# Lecture Notes: Designing a Minibinder Against a Globin from Hemiselmis

The target is a globin from Hemiselmis, and the binder is a 64-residue minibinder.

Target sequence: MQYMKEQAEARSGVGSEEAHNVAHLYEKVGEPAFRELSRVFYDKVYGDEEWFKDIFKGKDKESAIQNQCEFFMQRMGGPSLYTDRKGNHTLISRHKGWRVDPPAAERWLVLMQQSLDEVQSIDAESKEQMSKFFKYTAHLLVASKEVMKKKKDEQPAEVQPSGKDIILEGPS
Starting binder sequence: MEDFIDEVMEIIYFVYEDFGIDPEDIEEAIEKIKKSENDEEIYEEFEEILQNILEVFFFFDDDD

Predicted structure:
């Protein structure tokens, strides 16, 4: 754990405590500003002429905007709009298609920072706090995935083919 | 391997706390990890949990 926090701090330039000082931002910034931020961000994503928009191909832009802004509002002290609508167990749903990697995370951060810079309804102090949170969290998550991949590669190469012993039956 | 499991568990709890998500929502996955005697199964379960968090943060599934 300490290693991954150290990696996030080194890559982001921000310590964990400072990055997570965001619980007051919903009340300070207001719901319309969060919705504007996610709108600006996804306008950039869907306008991207390269590979990044392909990650979102087939996904509804309006739904993505709603999901992101409601998640950020909830994370930063707002109402539980995201979990009330999506439920907590959406975090364990099956994955289809693209997985996050470092280049995608870096592109995400570039577009998000550009979006923060464009949203004039958010004061400079709040933008800085949001930027710190985004940078730290993105790098923590990527570093965690890299550590997991490294640990897995260090295991003997013998793959347990799923043999289809469904080891997890989901104790109820 | 126990050191690895401890690291994994700390990451899961830390990230869930940072995202304001109740750790009880992942208890079934945690119990699977604790009961596993297969290192590859442990890695796969943790990687799946982490990938879910990454997708919520970065790209949000829009299956509504």
């Amino acid at each position: 754990m300490q290693y991954m926090k150290e990696q996030a701090e080194a890559r982001s330039g921000v310590g964990s405590e400072e990055a997570h000082n965001v619980a007051h931002l919903y009340e300070k910034v207001g719901e319309p500003a969060f919705r504007e931020l996610s709108r600006v961000f996804y306008d950039k994503v869907y306008g991207d002429e390269e590979w990044f928009k392909d990650i979102f191909k087939g996904k509804d832009k309006e739904s993505a905007i709603q999901n992101q802004c409601e998640f950020f509002m909830q994370r930063m002290g707002g109402p539980s709009l995201y979990t009330d609508r999506k439920g907590n167990h959406t975090l364990i749903s099956r994955h289809k298609g693209w997985r996050v990697d470092p280049p995608a995370a870096e592109r995400w951060l570039v577009l998000m920072q550009q979006s923060l810079d464009e949203v004039q309804s958010i004061d400079a102090e709040s933008k800085e706090q949001m930027s710190k949170f985004f940078k730290y969290t993105a790098h923590l998550l990527v570093a965690s995935k890299e550590v997991m991949k490294k640990k897995k590669d260090e295991q003997p190469a013998e793959v347990q083919p799923s043999g289809k012993d469904i080891i997890l039956e989901g104790p109820s | 391997m126990e050191d690895f499991i401890d690291e994994v568990m700390e990451i899961i709890y830390f990230v869930y706390e940072d995202f304001g998500i109740d750790p009880e929502d992942i208890e079934e996955a945690i119990e699977k990890i604790k009961k596993s005697e297969n290192d590859e199964e442990i890695y796969e379960e943790f990687e799946e949990i982490l990938q879910n968090i990454l997708e919520v943060f970065f790209f949000f599934d829009d299956d509504d």

The structures and the changes in binding described here are what a computational model predicts, not what anyone has observed.

1. For the D18M/Q51N/E55R variant, predicted affinity for the target rises relative to the starting design. Position 18 is on helix 1 of the binder, and 51 and 55 are on helix 3. The starting design has no trustworthy modelled pose, so there are no earlier contacts to compare. In the variant, Met18 rests against the target's Ala19, His20, Phe133, Tyr136, Thr137 and Leu140, and its backbone hydrogen-bonds to Arg75. Asn51 packs against Arg99 and hydrogen-bonds to Lys145. The Arg55 side chain hydrogen-bonds to the backbone of His95 and Trp98. An uncharged methionine probably suits its largely apolar surroundings better than an aspartate would, but the three substitutions cannot be ranked separately. All three carry forward.

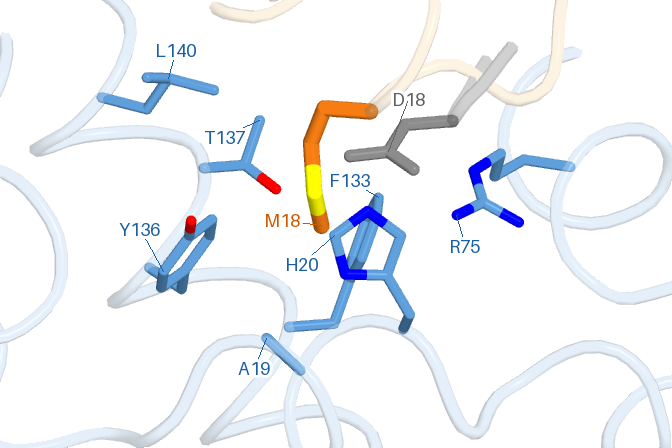
Close-up of D18M, with the old side chain in gray, the new one in orange and the target's Ala19, His20, Arg75, Phe133, Tyr136, Thr137 and Leu140 in blue. Throughout, dashed lines are the polar contacts of just the one model drawn; the text goes by what most predictions agree on, which may be fewer bonds.

2. In terms of predicted binding, D62P is an improvement over the incumbent. Residue 62 lies in the binder's C-terminal loop. Asp62 has no lasting contact with the target, while Pro62 lightly touches the target's Thr90 and His95. Nearby, the binder's Asp63 picks up a hydrogen bond to His95. These contacts are slight, so they account for the gain only in part. Pro62 joins the incumbent.

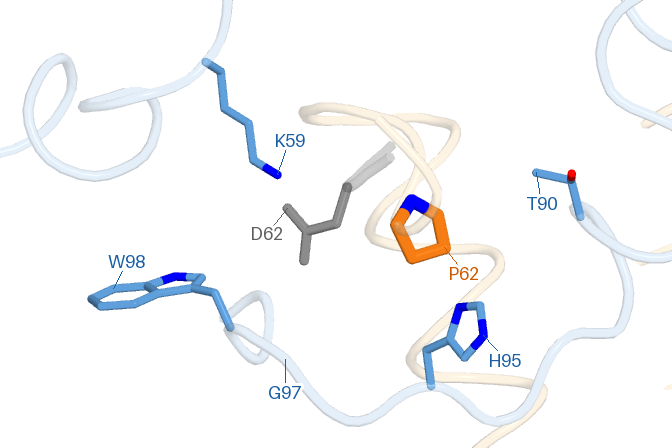
Close-up of D62P beside the target's Lys59, Thr90, His95, Gly97 and Trp98.

3. On the matter of Y16K, predicted binding suffers badly. Tyr16, on helix 1, hydrogen-bonds through its side chain to the backbone of the target's Leu91 and packs against Leu91 and Ile92. Lys16 keeps no stable contact there. The likely reason is that a charged, non-aromatic chain is a poor partner for two aliphatic residues. Some contacts made by Phe4 and Glu7, elsewhere on the same helix, disappear as well. The incumbent keeps Tyr16.

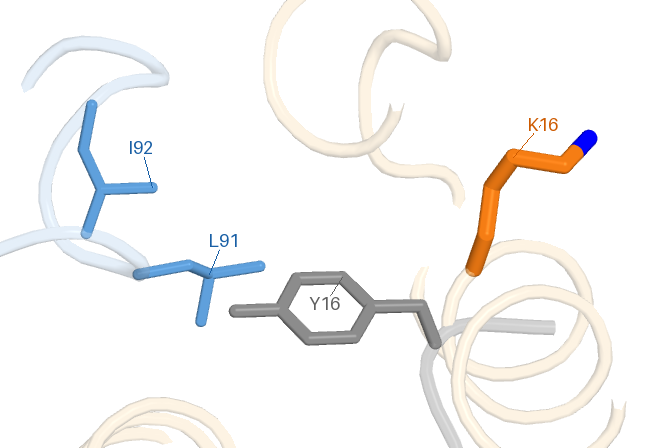
Close-up of Y16K beside the target's Leu91 and Ile92.

4. The way I see it, D61E is a predicted loss for binding, plain but not extreme. Asp61, in the C-terminal loop, forms a salt bridge with the target's Lys86. Glu61, one carbon longer, keeps that salt bridge and adds hydrogen bonds to Lys59 and Asn67, the first of them through its backbone. On local contacts alone it looks no poorer. What goes missing is nearby: Phe59 loses Val100, and Asp63 loses its hydrogen bond to His95. The contacts do not settle why the variant falls short. Asp61 stays.

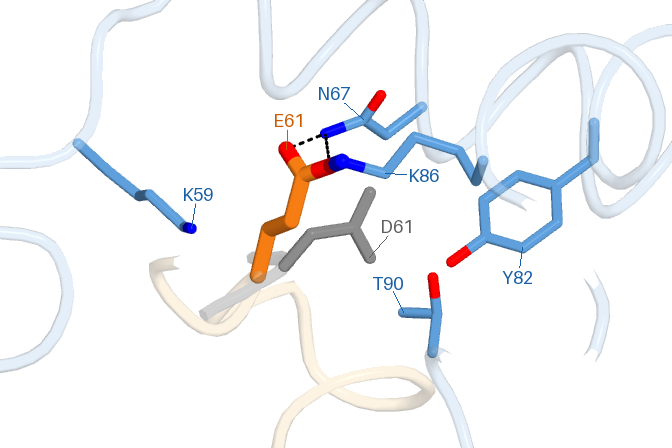
Close-up of D61E beside the target's Lys59, Asn67, Tyr82, Lys86 and Thr90.

5. In silico, Y43F/R55K/F59L should lower affinity for the target. All three positions are on helix 3. Tyr43 hydrogen-bonds through its side chain to the backbone of the target's Met148; Phe43 still packs against Met148 and Lys152 but, without a hydroxyl, loses that bond. Arg55 gives up its hydrogen bonds to the backbone of His95 and Trp98, and Lys55 only grazes Lys96 and Trp98. Leu59 keeps Ile55, Phe56 and Trp98 but no longer reaches Phe52 or Val100. Lost polar contacts probably contribute, though the shares cannot be divided. None of the three is kept.

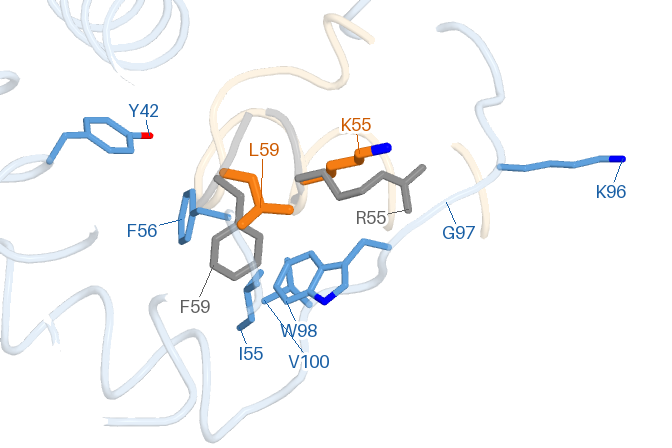
Close-up of F59L and R55K beside the target's Tyr42, Ile55, Phe56, Lys96, Gly97, Trp98 and Val100.

6. The V56I/F60G variant probably binds less strongly than the incumbent, according to the model. Position 56 is near the end of helix 3, and 60 is in the loop that follows. Val56 packs against the target's Phe71; Ile56 does the same and adds Tyr82. Phe60 has no stable contact, whereas the backbone of Gly60 hydrogen-bonds to Asn67. Both sites look at least as well engaged as before, so their contacts do not explain the drop. A few helix 1 contacts are lost, including the one between Tyr16 and Ile92. Val56 and Phe60 remain.

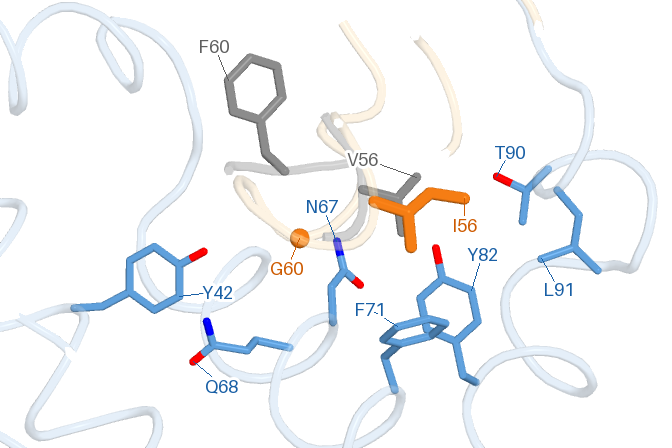
Close-up of F60G and V56I beside the target's Tyr42, Asn67, Gln68, Phe71, Tyr82, Thr90 and Leu91.

7. For the F57H variant, predicted affinity for the target falls far below that of the incumbent. Phe57, on helix 3, packs against the target's Trp108, Thr137 and Leu141. His57 trades that packing for a hydrogen bond to Thr137. The ring is still aromatic but smaller and more polar, which probably suits this greasy pocket less well. One new hydrogen bond does not appear to repay the lost apolar contact. Phe57 stays.

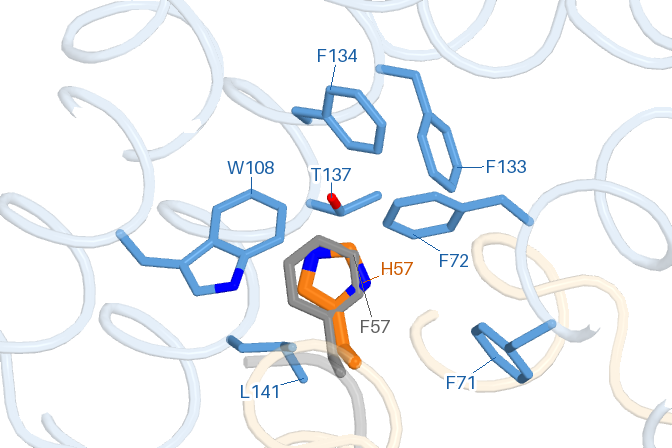
Close-up of F57H beside the target's Phe71, Phe72, Trp108, Phe133, Phe134, Thr137 and Leu141.

8. In terms of predicted binding, E48S/L54I is a step backward from the incumbent. Both positions are on helix 3. Glu48 packs against the target's Arg94 and forms a salt bridge with Arg99; Ser48 keeps only the packing. Ile54 holds the same three neighbors as Leu54, namely Val100, Leu141 and Lys145. The lost negative charge is the more visible change and may matter here, but the pair was modelled together, so neither substitution can be blamed alone. Glu48 and Leu54 stay.

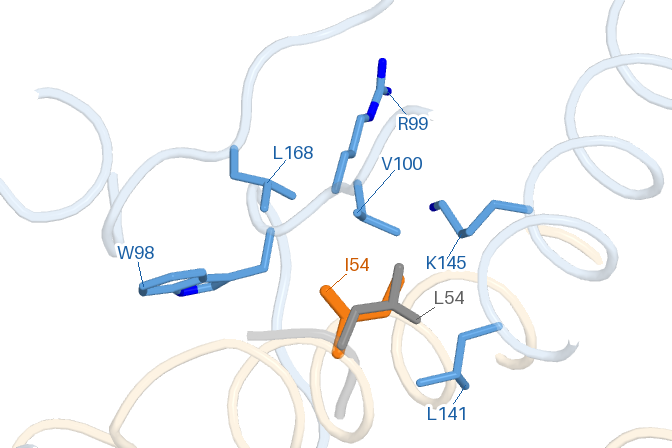
Close-up of L54I beside the target's Trp98, Arg99, Val100, Leu141, Lys145 and Leu168.

9. On the matter of N52L/D61A, predicted binding suffers heavily. Asn52, on helix 3, hydrogen-bonds through its side chain to the backbone of the target's Thr90 and packs against Ser93. Asp61, in the loop, pairs with Lys86. The model reaches no reliable pose for the variant, so its new contacts cannot be read. Even so, leucine cannot make the hydrogen bond and alanine cannot make the salt bridge, which probably hurts. The two losses are not separated. The incumbent is unchanged.

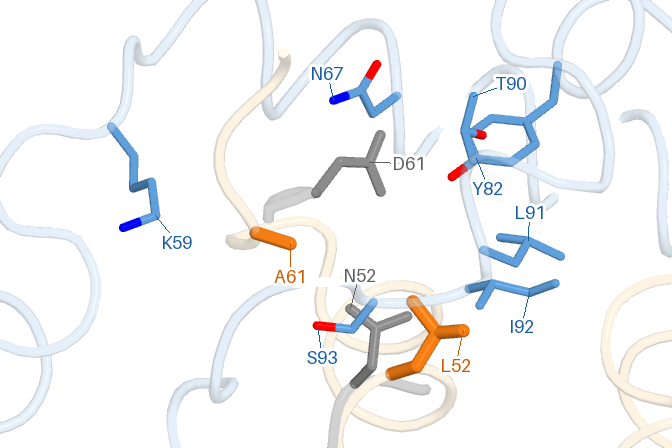
Close-up of N52L and D61A beside the target's Lys59, Asn67, Tyr82, Thr90, Leu91, Ile92 and Ser93.

10. The way I see it, F19L/F60G is a predicted gain for binding. Position 19 ends helix 1, and 60 is in the C-terminal loop. Phe19 packs against the target's Phe71, Thr137 and Leu141; the smaller Leu19 keeps only Phe71. Phe60 has no stable contact, and Gly60 lightly meets Tyr42, Asn67 and Tyr82. Ile21 and Ala29 gain contacts with Phe71 and Ile92, while Tyr16 loses its hydrogen bond to the backbone of Leu91. This mixed tally does not explain the gain. Gly60 also appeared in the weaker V56I/F60G variant, so its effect may depend on its company. Both substitutions carry forward.

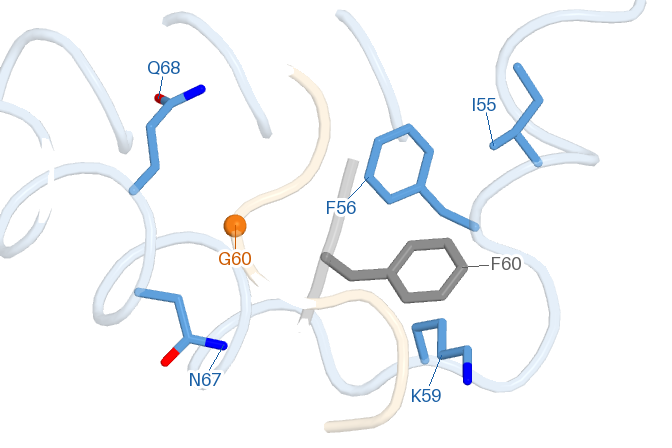
Close-up of F60G beside the target's Ile55, Phe56, Lys59, Asn67 and Gln68.

11. In silico, Y16R should lower affinity for the target. In the present incumbent, Tyr16 on helix 1 packs against the target's Leu91. Arg16 finds no stable partner, just as Lys16 did not. Swapping an aromatic ring for a positive charge probably costs contact with this aliphatic side chain. The predicted drop is plain, though smaller than the one for Y16K against its own incumbent. Tyr16 stays.

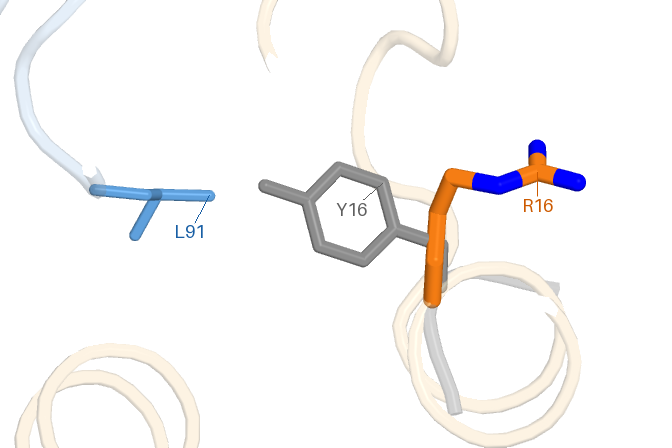
Close-up of Y16R beside the target's Leu91.

12. The L54I/F59M variant probably binds more strongly than the incumbent, according to the model. Both positions are on helix 3. Ile54 again keeps Leu54's neighbors, Val100, Leu141 and Lys145. Met59 holds on to Ile55, Phe56 and Trp98, gives up Val100, and adds Lys59 along with a hydrogen bond from its backbone to Tyr42. A long, apolar methionine seems able to fill much of the phenylalanine's place, but the gain belongs to the pair. Ile54 and Met59 both join the incumbent.

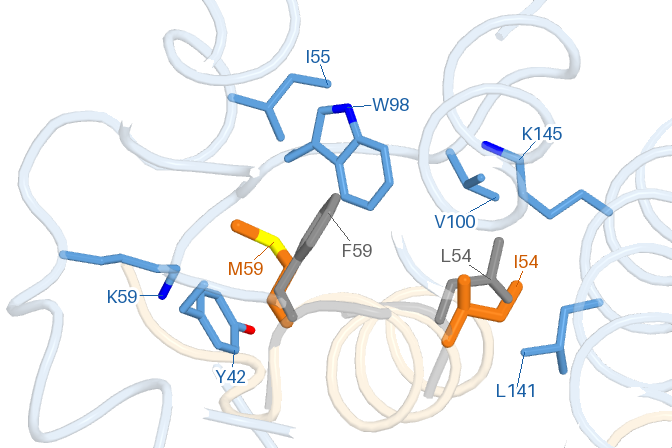
Close-up of F59M and L54I beside the target's Tyr42, Ile55, Lys59, Trp98, Val100, Leu141 and Lys145.

13. For the F14I variant, predicted affinity for the target rises relative to the incumbent. Phe14, on helix 1, packs against the target's Met1, Met4, Lys5 and Leu140, and Ile14 packs against the same four. Its own contacts therefore do not explain the change. Close by, Glu10 and Ile11 both gain contact with Met1, and it may be that the smaller side chain lets the helix sit better there. Ile14 is carried forward.

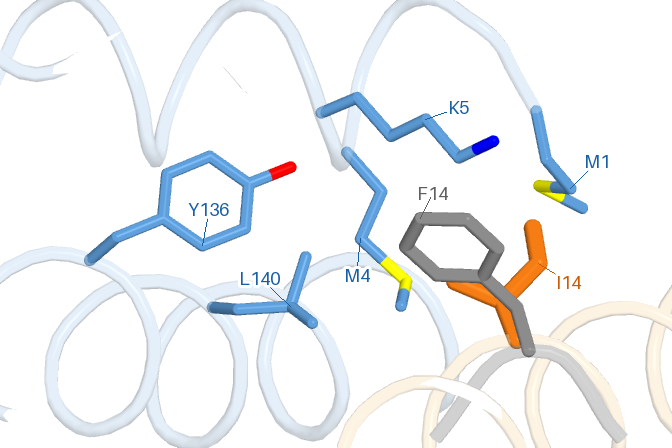
Close-up of F14I beside the target's Met1, Met4, Lys5, Tyr136 and Leu140.

14. In terms of predicted binding, F46M/I53F is a large step backward from the incumbent. Both positions are on helix 3. Residue 46 touches the target's Met148 only lightly, before and after. Ile53 packs against Leu91, a contact that Phe53 reduces to a graze. Tyr16 also loses its packing on Leu91 and its hydrogen bond to that residue's backbone. A larger ring at 53 may crowd this shared spot. The incumbent stands.

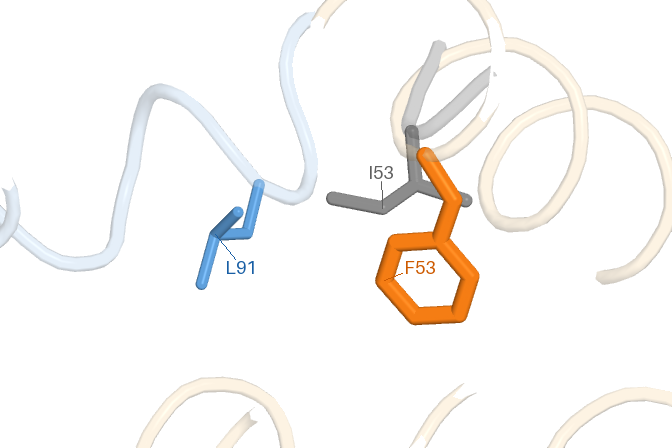
Close-up of I53F in the F46M/I53F variant, beside the target's Leu91.

15. On the matter of D39V/I53F, predicted binding suffers severely. Position 39 opens helix 3, where Asp39 has no stable contact and Val39 only brushes the target's Gln155. Phe53 loses Leu91 altogether, and Tyr16 again loses its hydrogen bond to the Leu91 backbone. The bulk of Phe53 is again a plausible cause, though D39V came along with it. Neither substitution is kept.

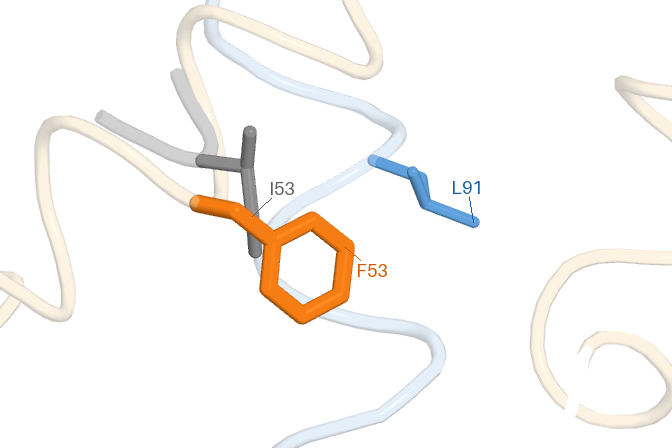
Close-up of I53F in the D39V/I53F variant, beside the target's Leu91.

16. The way I see it, Y43F/F46M/I53F is a large predicted loss for binding. All three positions are on helix 3. Phe43 packs against the target's Met148 and Lys152 as Tyr43 does, but lacks the hydroxyl and so the hydrogen bond to the Met148 backbone. Met46 touches Met148 as lightly as Phe46. Phe53 has no stable contact, and Tyr16 once more lets go of Leu91. The missing hydroxyl and the bulkier residue 53 may both contribute. The incumbent is unchanged.

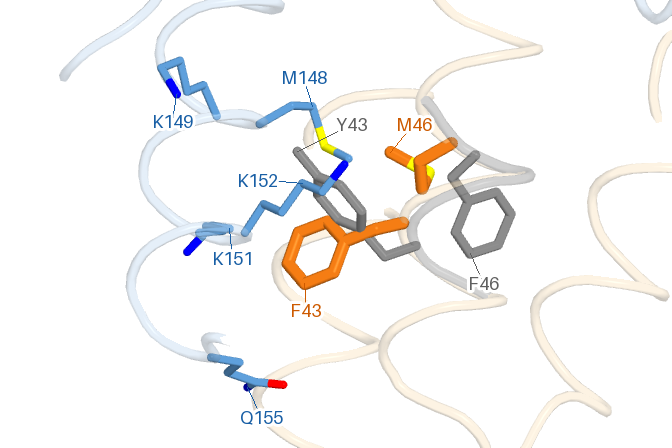
Close-up of Y43F and F46M beside the target's Met148, Lys149, Lys151, Lys152 and Gln155.

17. In silico, Y43F/I53F should lower affinity for the target sharply. Phe43 behaves as before, keeping its packing and losing its hydrogen bond. This time Phe53 does pack against the target's Leu91, yet Tyr16 still loses its hydrogen bond to the backbone there. Contact at 53 is therefore not enough by itself; the larger ring may still disturb its neighbor. Tyr43 and Ile53 stay.

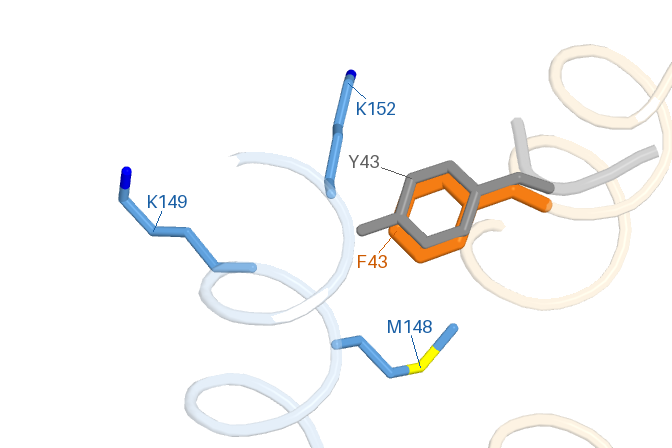
Close-up of Y43F beside the target's Met148, Lys149 and Lys152.

18. The K32V/V56I variant probably binds about as strongly as the incumbent, according to the model. Position 32, on helix 2, has no stable contact with the target as either lysine or valine. On helix 3, Ile56 keeps Val56's contacts with the target's Phe71 and Tyr82 and adds Leu91, while Ile53 loses Leu91. That exchange, between similar aliphatic side chains, is consistent with a level result. The incumbent is retained.

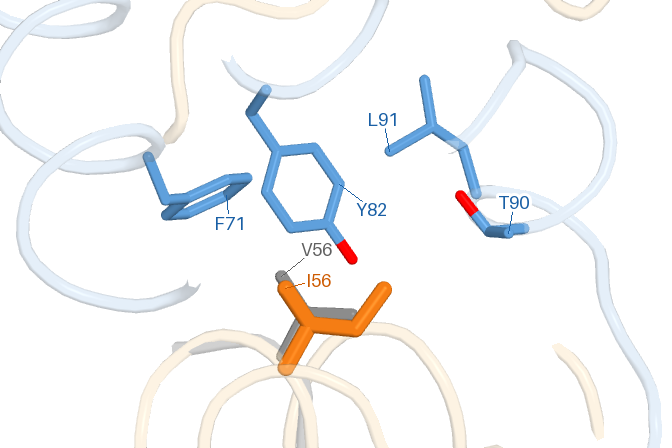
Close-up of V56I beside the target's Phe71, Tyr82, Thr90 and Leu91.

19. For the E7K/E45R variant, predicted affinity for the target falls far below that of the incumbent. Glu7, on helix 1, forms a salt bridge with the target's Lys151, and Glu45, on helix 3, forms one with Arg94. Lys7 instead sets a positive charge close to Lys151, and Arg45 has no stable contact. Reversing charge against a basic surface is the likely reason, though the two sites were changed together. Both glutamates stay.

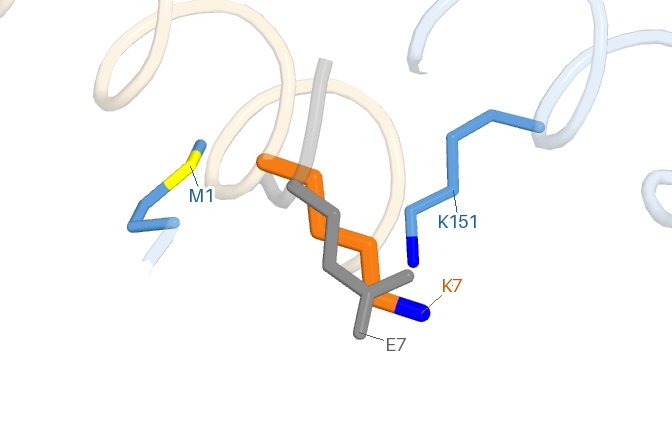
Close-up of E7K beside the target's Met1 and Lys151.

The best design overall is therefore the F14I variant, which carries D18M, Q51N, E55R, D62P, F19L, F60G, L54I, F59M and F14I. It is predicted to bind far better than the starting design, and its modelled interface is confident.

Final binder sequence: MEDFIDEVMEIIYIVYEMLGIDPEDIEEAIEKIKKSENDEEIYEEFEEILNNIIRVFFMGDPDD

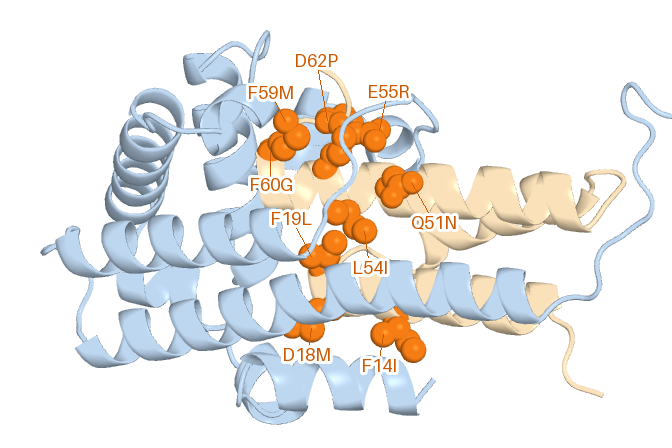
The whole final complex, with the target in pale blue, the binder in pale orange and the side chains that differ from the start as orange spheres.

What, then, does this target want from a binder? The predictions favor an apolar core ringed by acids. At the core, position 57 wants a phenylalanine against the target's Phe72, Trp108, Phe133, Phe134 and Leu141; histidine is a poor substitute. Methionine at 18 and isoleucine at 14 extend this greasy contact along helix 1. Position 59 appears to accept methionine, and 54 isoleucine, though that evidence comes from combined changes. Valine and isoleucine look interchangeable at 56.

Around Leu91, the predictions favor tyrosine at 16, and both lysine and arginine fail there. Isoleucine at 53 looks preferable to phenylalanine, which did badly in four combinations but was never tried alone. Polar side chains that reach the target's backbone also seem worth keeping: Tyr43, Asn52 and Arg55, each with the caution that it was only ever changed in company.

The rim is basic, so it calls for acids: Glu7 toward Lys151, Glu45 toward Arg94, Glu48 toward Lys96 and Arg99, and Asp61 toward Lys86. At 61 even glutamate is predicted to do worse, so charge is not the whole story. In the loop, proline is favored at 62, while glycine at 60 has a mixed record. Above all, avoid positive charge facing the target's lysines and arginines, polar replacements in the aromatic pocket, and extra bulk beside Leu91.